The target was the ascorbate-specific PTS system EIIA component from Spiroplasma.

Target sequence: MKIFNEKLLQYIEKPISKWEQAIELASELLITNNYVKTDFPTKIIEITNDLGPYYVVAPKLALLHIMPDSTILKTGISFTYFKNPVKFQKEDKYHIKYCLALAAEDNFSHIELLQSIAKLFAKKEFLTSIKNCSSTMELIKIIKQYDN

Starting minibinder sequence: SVLLFAIDTVASVHNILKHFHKLQKEVTAAFAAANGVTEDPDDTDDPDVARTLRTFKRLDKSSKDAIAEVKGILDDLRGERARQLAAGISDSAD

This is the structural model for those sequences.
């Protein structure tokens, strides 16, 4: 795995009714593995209250992030797959199924990670496999296959 | 559609990279102004200021290279979409 760490991948089967809880869940692996401090999801929720869901980068796809500051401990990215899309707003594009959370300690790591995400998400075989994902073990297997 | 999802994702990454590059250029300009120098590292005798300006120059090149590569990927995906439409292929199965 080049972009992702196996410990930062999760599949959530349980329906999540609150968008704030989805941000907390998507951040949890970054917190427990010491990529970010515990205020990382709180900062994203505060920015969301001010600007709306700015992190929705494609229909059903979120890239959670903040500007580098003392909340960020080391550079990494998590991928949370929601079996049941989470409603951030009424419109279908804001029903989030694919949730990336980016911790970047400087502007260099942002550039390289984003470039690598574009390369990965440009692979049609990868996107086809991810759309049919049904477990954390399967998510890890798919990412291991395509993130080289 | 998988192809449309890929296009949307890569287009968003391209825009985010361009936004970061604009912010980087603003930081460079503010740094140079605060130190009374140009953005050219060779126009100052202060070794700390020169080193910082050289770092900003490397970041600018790195950002431009990343933006160009992601733009190339986006152009390829959009070209594939255009050929798909010209051939009458539905995007609902893609």
């Amino acid at each position: 795995m080049k972009i992702f760490n196996e410990k930062l991948l999760q599949y959530i089967e349980k329906p999540i009714s609150k968008w704030e809880q989805a941000i907390e869940l998507a951040s949890e692996l970054l917190i427990t593995n010491n990529y970010v401090k515990t205020d990382f999801p709180t900062k994203i929720i505060e920015i969301t209250n001010d600007l709306g869901p700015y992190y929705v980068v494609a229909p059903k796809l979120a890239l959670l992030h903040i500007m580098p500051d003392s909340t960020i401990l080391k550079t990494g990215i998590s991928f949370t797959y929601f079996k049941n899309p989470v409603k951030f707003q009424k419109e279908d594009k804001y029903h989030i199924k694919y949730c990336l959370a980016l911790a970047a300690e400087d502007n260099f790591s942002h550039i390289e990670l984003l470039q690598s995400i574009a390369k990965l998400f440009a692979k049609k075989e990868f996107l086809t496999s991810i759309k049919n994902c049904s477990s954390t073990m399967e998510l890890i297997k798919i990412i291991k296959q395509y993130d080289n | 559609s998988v192809l449309l999802f890929a296009i949307d994702t890569v287009a968003s990454v391209h825009n985010i990279l361009k936004h970061f590059h604009k912010l980087q250029k603003e930081v460079t300009a503010a740094f140079a102004a605060a130190n009374g120098v140009t953005e050219d590292p060779d126009d100052t005798d202060d070794p700390d200021v020169a080193r910082t300006l050289r770092t900003f120059k490397r970041l600018d090149k790195s950002s431009k290279d990343a933006i160009a590569e992601v733009k190339g990927i986006l152009d390829d995906l959009r070209g594939e979409r255009a050929r798909q439409l010209a051939a009458g292929i539905s995007d609902s199965a893609d």

All structures and effects on binding described here were computational predictions, and none was measured.

## Design 1: L77F

The predicted change in binding for L77F was a large decrease from the template, meaning the best design so far, here the starting sequence. L77, on the binder's second helix, had rested against target A122. With phenylalanine there, the binder could not be placed on the target with confidence. The ring may have been too bulky for the site, and the swap was dropped.

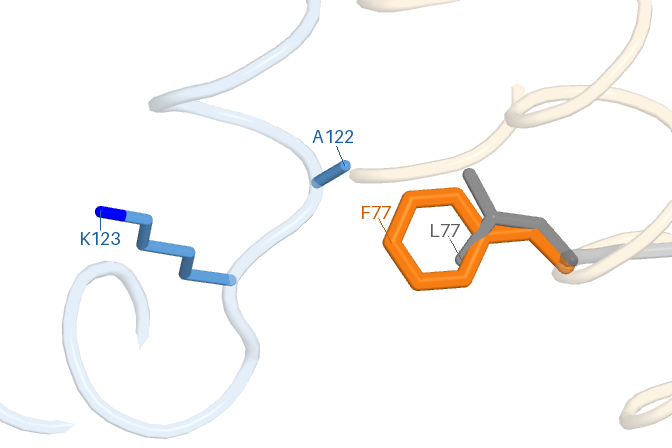
L77F laid onto the earlier pose, with the old side chain in gray, the new one in orange and target A122 and K123 in blue. Dashes in these pictures mark polar contacts in a single prediction; only those that persist from model to model count as bonds in the text.

## Design 2: F20P

Against the target, the F20P form was predicted to perform far worse than the template. F20, on the binder's first helix, had lain against target H110 and L114, and the variant had no reliable bound arrangement. Proline removes the aromatic surface and also lacks the backbone NH needed for helical hydrogen bonding, so either loss could have been responsible.

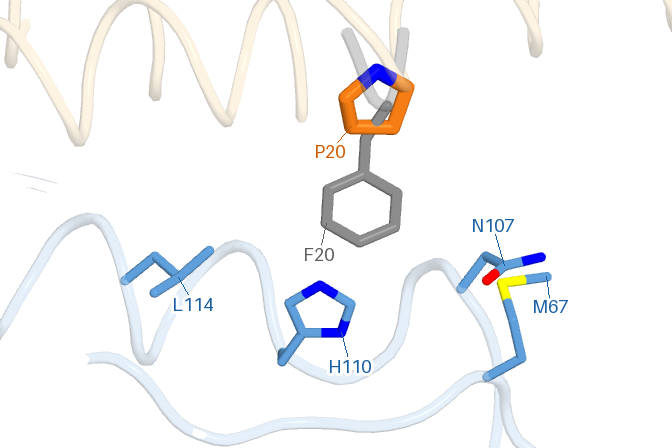
F20P with target M67, N107, H110 and L114.

## Design 3: T9K

The T9K variant, set against the template, was a weaker binder in the prediction. T9, on the first helix, had touched target L61 and F121. Lysine found no lasting partner, and the binder docked differently. A charged group is costly to bury among hydrophobic side chains, which may explain the shift.

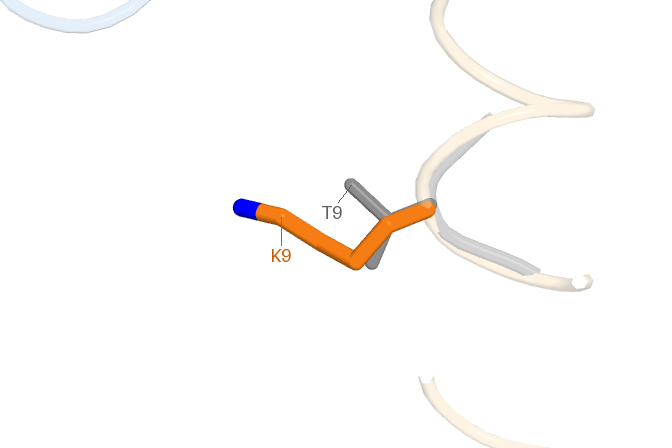
T9K, with the old binder laid onto the new pose.

## Design 4: V13Y

For V13Y, computed binding fell sharply. V13, on the first helix, had fitted against L114 and A118, a turn apart on a target helix. The tyrosine variant gave no trustworthy model of the complex, probably because a space suited to valine could not hold a large phenol ring.

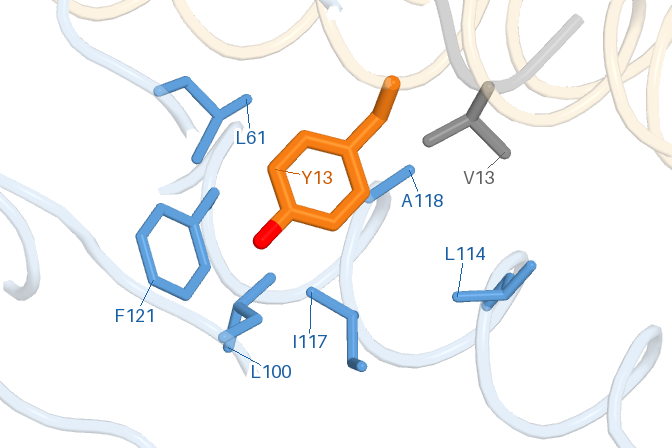
V13Y among target L61, L100, L114, I117, A118 and F121.

## Design 5: V27E

The V27E form was predicted to perform far better against the target than the template. V27, farther along the first helix, had made no consistent contact. Glutamate, longer and able to accept hydrogen bonds, formed one with target N107 and lay against target F108.

Nearby, binder Q24 gained packing against target N107 and a hydrogen bond to its backbone, while binder F56 met target F108. Binder F5 lost contact with target F121. The benefit seemed to come from engaging this edge of the site more fully, and V27E was carried forward in the new template.

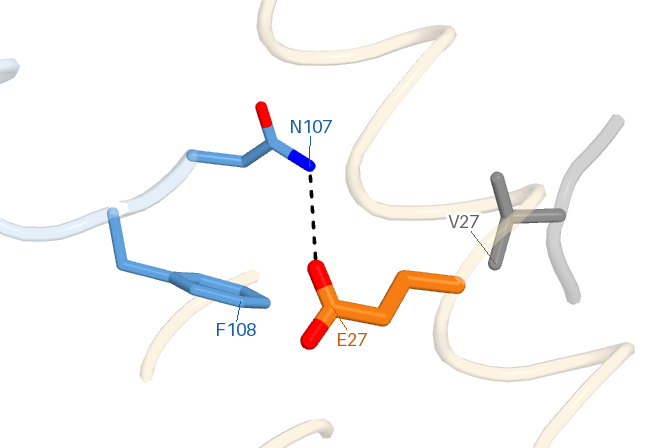
V27E beside target N107 and F108.

## Design 6: F5V

Set against the new template, the F5V variant was modelled as a much weaker binder. F5, near the start of the first helix, had spanned target A58, L61, Y98 and L127, bridging loop, strand and helix. Valine kept only L127. Although still hydrophobic, it was apparently too small to cover this broad patch.

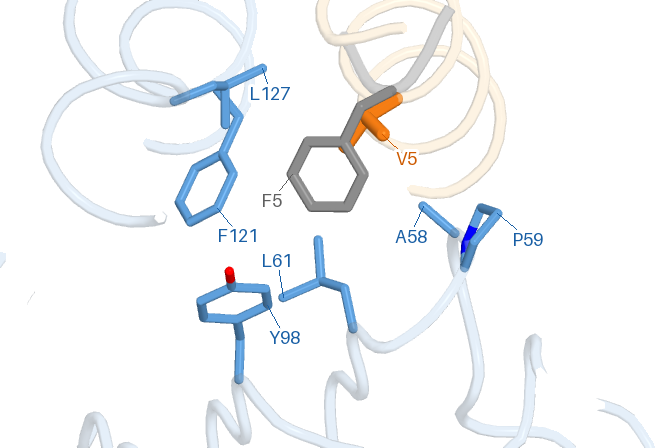
F5V with target A58, P59, L61, Y98, F121 and L127.

## Design 7: E80R

The expected effect of E80R on binding was a large decrease. E80, on the second helix, had formed a salt bridge with target K124. Arginine held no stable contact, and binder F5 also parted from target A58. Reversing the charge probably turned an attraction to the lysine into a repulsion.

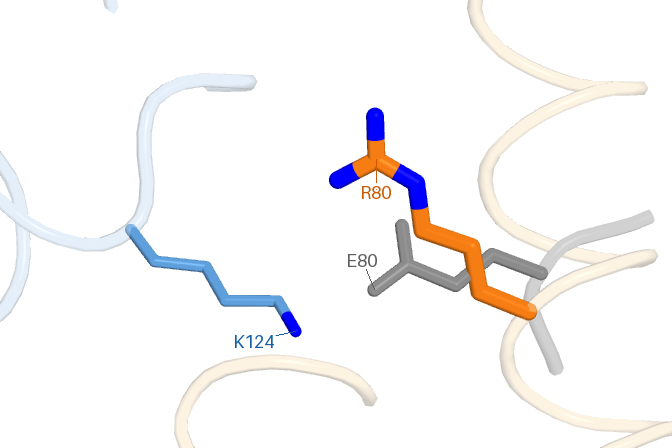
E80R and target K124.

## Design 8: A66T

Against the target, the A66T form fared far worse than the template in the prediction. A66, on the second helix, had sat against target Q115. Threonine kept that contact and reached target I111, while binder F5 regained target F121. These gains did not explain the result. A beta-branched side chain may have crowded the site or suited the helix less well than alanine.

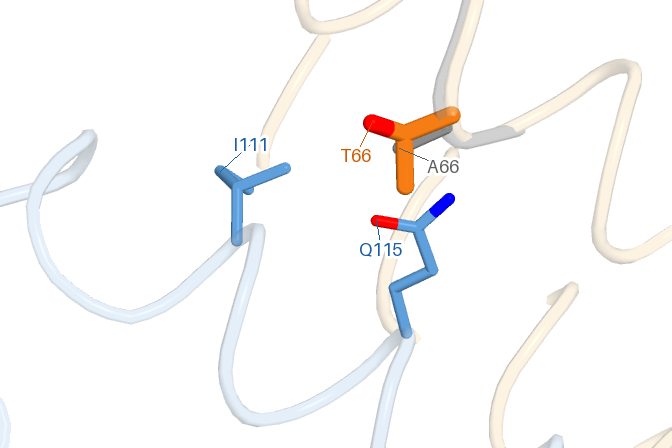
A66T next to target I111 and Q115.

## Design 9: Q24M

The Q24M variant was predicted to be roughly equivalent to the template as a binder. Q24, on the first helix, had touched target N107 and F108 and hydrogen-bonded to the N107 backbone. Methionine retained only F108. Binder F20 also lost target L114, and binder F56 lost target F108. That backbone hydrogen bond therefore appeared dispensable, or else nonpolar packing made up for it. The template kept Q24.

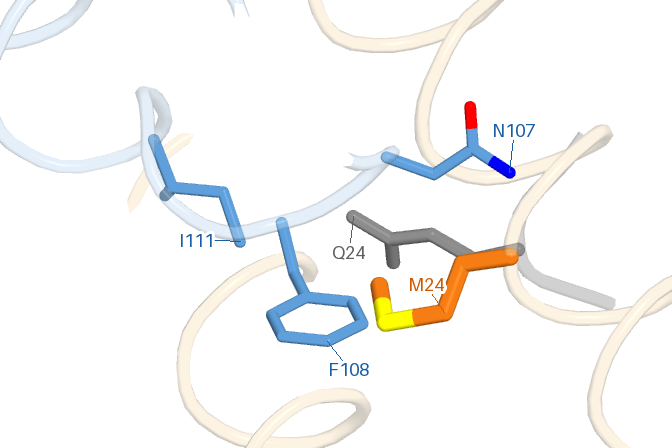
Q24M with target N107, F108 and I111.

## Design 10: E27I

The computed change in binding for E27I was a steep decrease. Binder E27 had hydrogen-bonded to target N107 and leaned on target F108, whereas isoleucine only grazed N107. Binder F56 lost its contact with F108 too. Like the original valine, isoleucine is branched and nonpolar, which suggested that this position benefited from glutamate's reach and polar tip.

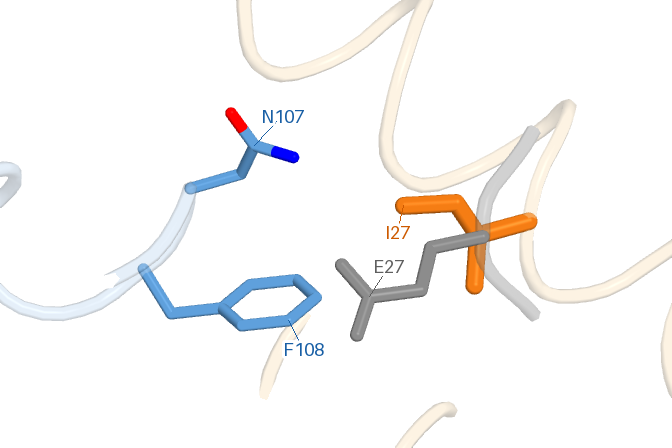
E27I beside target N107 and F108.

## Design 11: F5Y

The F5Y form was expected to perform worse against the target than the template. Tyrosine preserved the ring's contacts with target A58, L61, Y98 and L127, and added both packing against target P59 and a hydrogen bond to its backbone. Farther away, binder E27 lost contact with target F108. The local contacts did not account for the decline, though stripping water from the hydroxyl may have cost more than the new bond returned.

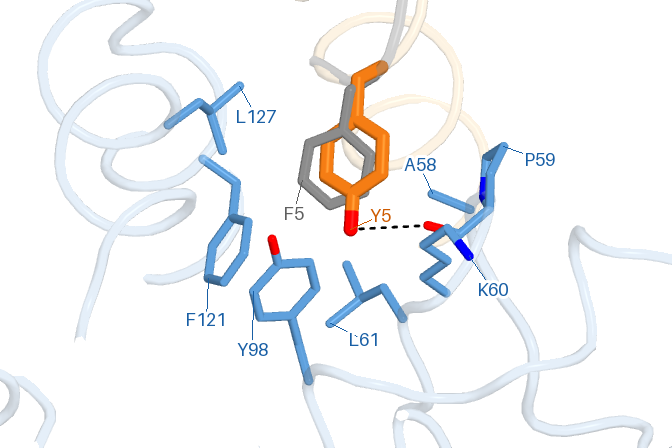
F5Y among target A58, P59, L61, Y98, F121 and L127.

## Design 12: S1W

The S1W variant, compared with the template, was a far weaker predicted binder. S1, in the loop at the binder's N-terminus, had only brushed target K131, and tryptophan settled against that lysine. An indole ring can pack well along a lysine side chain, so the contacts left this loss unexplained.

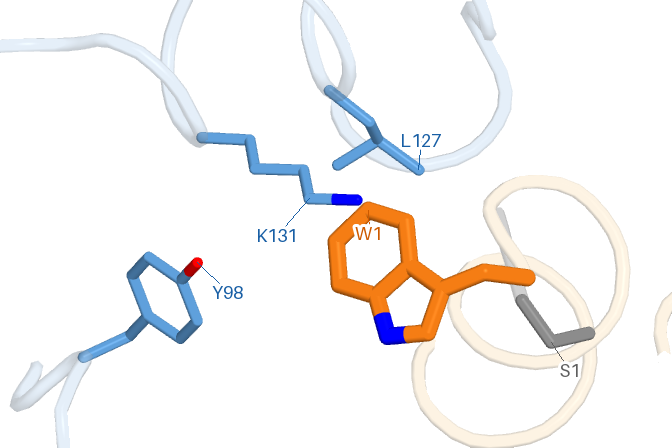
S1W with target Y98, L127 and K131.

## Design 13: E69Y

For E69Y, predicted binding dropped by a wide margin. E69, on the second helix, had made a hydrogen bond to target Q115 and a salt bridge with target K119. With tyrosine, the binder's placement became uncertain. A bulky neutral ring cannot reproduce the charge pair, and it may also have fitted poorly between these polar neighbours.

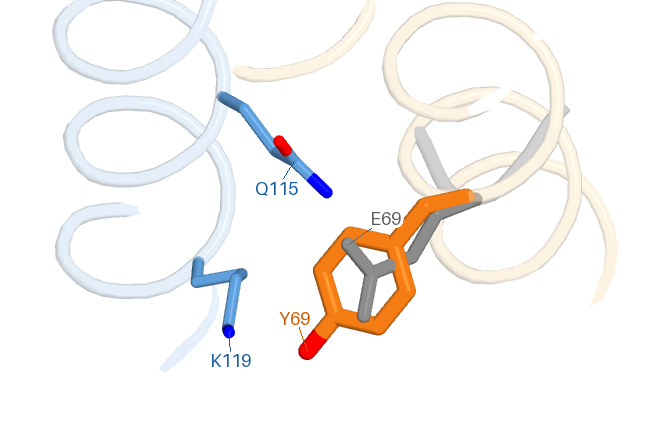
E69Y laid onto the earlier pose, with target Q115 and K119.

## Design 14: A66N

Against the target, the A66N form was computed to do far worse than the template. Asparagine kept alanine's contact with target Q115 and added target I111. Binder F20 also reached I111, while binder F5 lost target A58. Asparagine is not beta-branched, so branching could not explain both swaps at this position. Both replacements were larger, more polar and less helix-favoring than alanine, and any of those traits might have mattered.

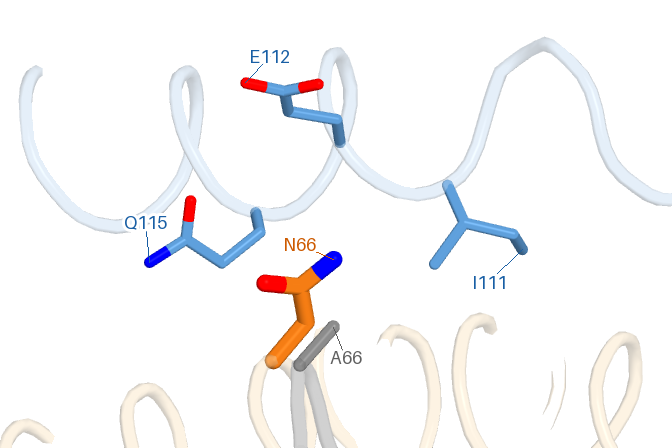
A66N next to target I111, E112 and Q115.

## Design 15: T9M

Set against the template, the T9M variant was modelled as a weaker binder. Methionine touched target L61 and F121 as threonine had, and binder I16 gained target L63. However, binder F5 lost target A58 and L61, and binder D8 lost A58 as well. The longer side chain may have displaced its neighbours. Together with T9K, this suggested that position 9 favored a compact residue.

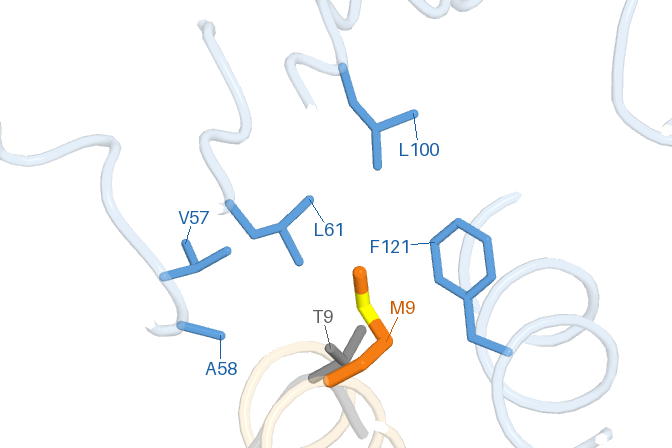
T9M among target V57, A58, L61, L100 and F121.

## Design 16: E69Q

The predicted change in binding for E69Q was a decrease. Glutamine preserved the hydrogen bond to target Q115, but the salt bridge with target K119 gave way to a hydrogen bond. Binder F5 also lost target A58. Because glutamine is close to glutamate in shape, the result pointed to a role for the negative charge. The surviving hydrogen bonds may explain why the loss was milder than with tyrosine.

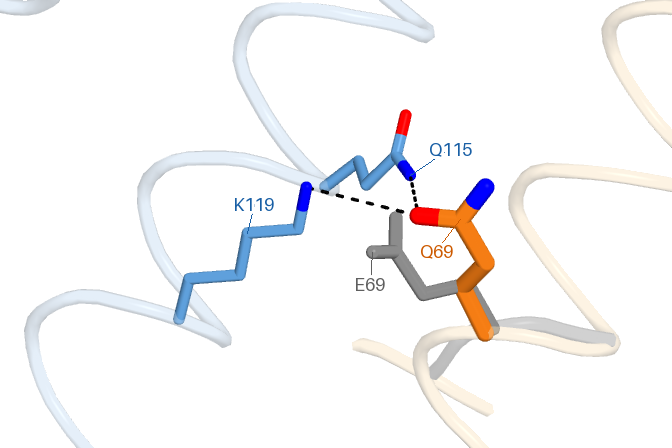
E69Q with target Q115 and K119.

## Design 17: S63Y

Against the target, the S63Y form was predicted to perform better than the template. S63, on the second helix, had scarcely reached target I111, whereas tyrosine packed against it. The ring probably covered hydrophobic surface that serine had left open.

Contacts along the first helix shifted too. Binder I16 gained target L114, and binder F20 exchanged L114 for target H65 and M67. Binder Q24 lost its packing and backbone hydrogen bond with target N107. The improvement could have reflected this wider rearrangement as well as the ring itself, and S63Y was kept.

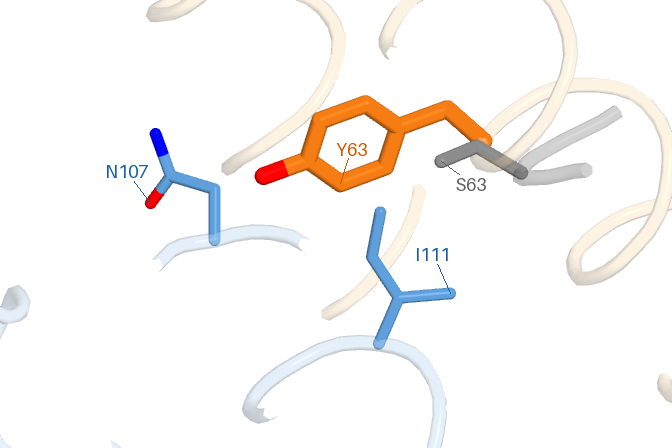
S63Y beside target N107 and I111.

## What the predictions favored

The best design overall was V27E+S63Y, with predicted binding far better than that of the starting minibinder.

Final sequence: SVLLFAIDTVASVHNILKHFHKLQKEETAAFAAANGVTEDPDDTDDPDVARTLRTFKRLDKSYKDAIAEVKGILDDLRGERARQLAAGISDSAD

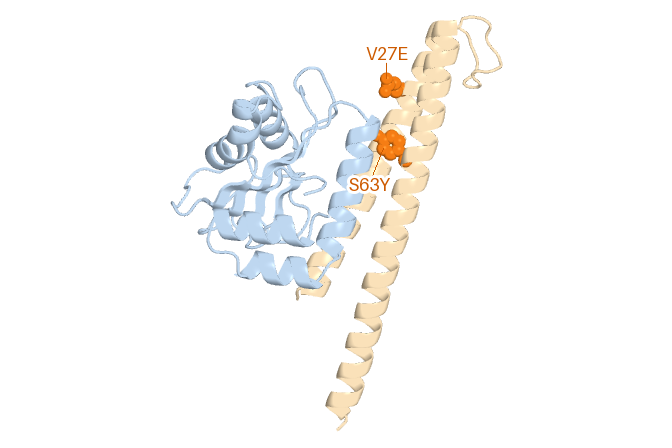
The whole final complex, with the target in pale blue, the binder in pale orange and the side chains changed by V27E+S63Y as orange spheres.

The predictions favored a largely nonpolar face on the binder's first helix, with side chains closely matched in size to the target. Phenylalanine at position 5 covered the patch around target A58, L61, Y98 and L127, and did better than valine or tyrosine. Compact T9 suited target L61 and F121, and compact V13 suited target L114 and A118. Binder F20, compared only with proline, finished against target H65, M67 and H110.

On the second helix, the predictions favored tyrosine at position 63 over target I111, a small alanine at 66 facing target Q115, and acidic residues at 69 and 80 paired with target K119 and K124. Glutamate was also preferred at binder position 27, near target N107 and F108, and leucine over phenylalanine at 77. Neither E27 nor L77 held a steady target contact in the final model, however, so their roles may have been partly indirect.

The changes to avoid, by these predictions, were long or bulky side chains at binder positions 9, 13 and 77, larger polar ones at 66, proline at 20, tryptophan at the N-terminus, branched nonpolar residues at 27, and loss of the negative charge at 69 or 80. Extra contact alone was a poor guide, since swaps at positions 1, 5 and 66 added it while lowering predicted binding.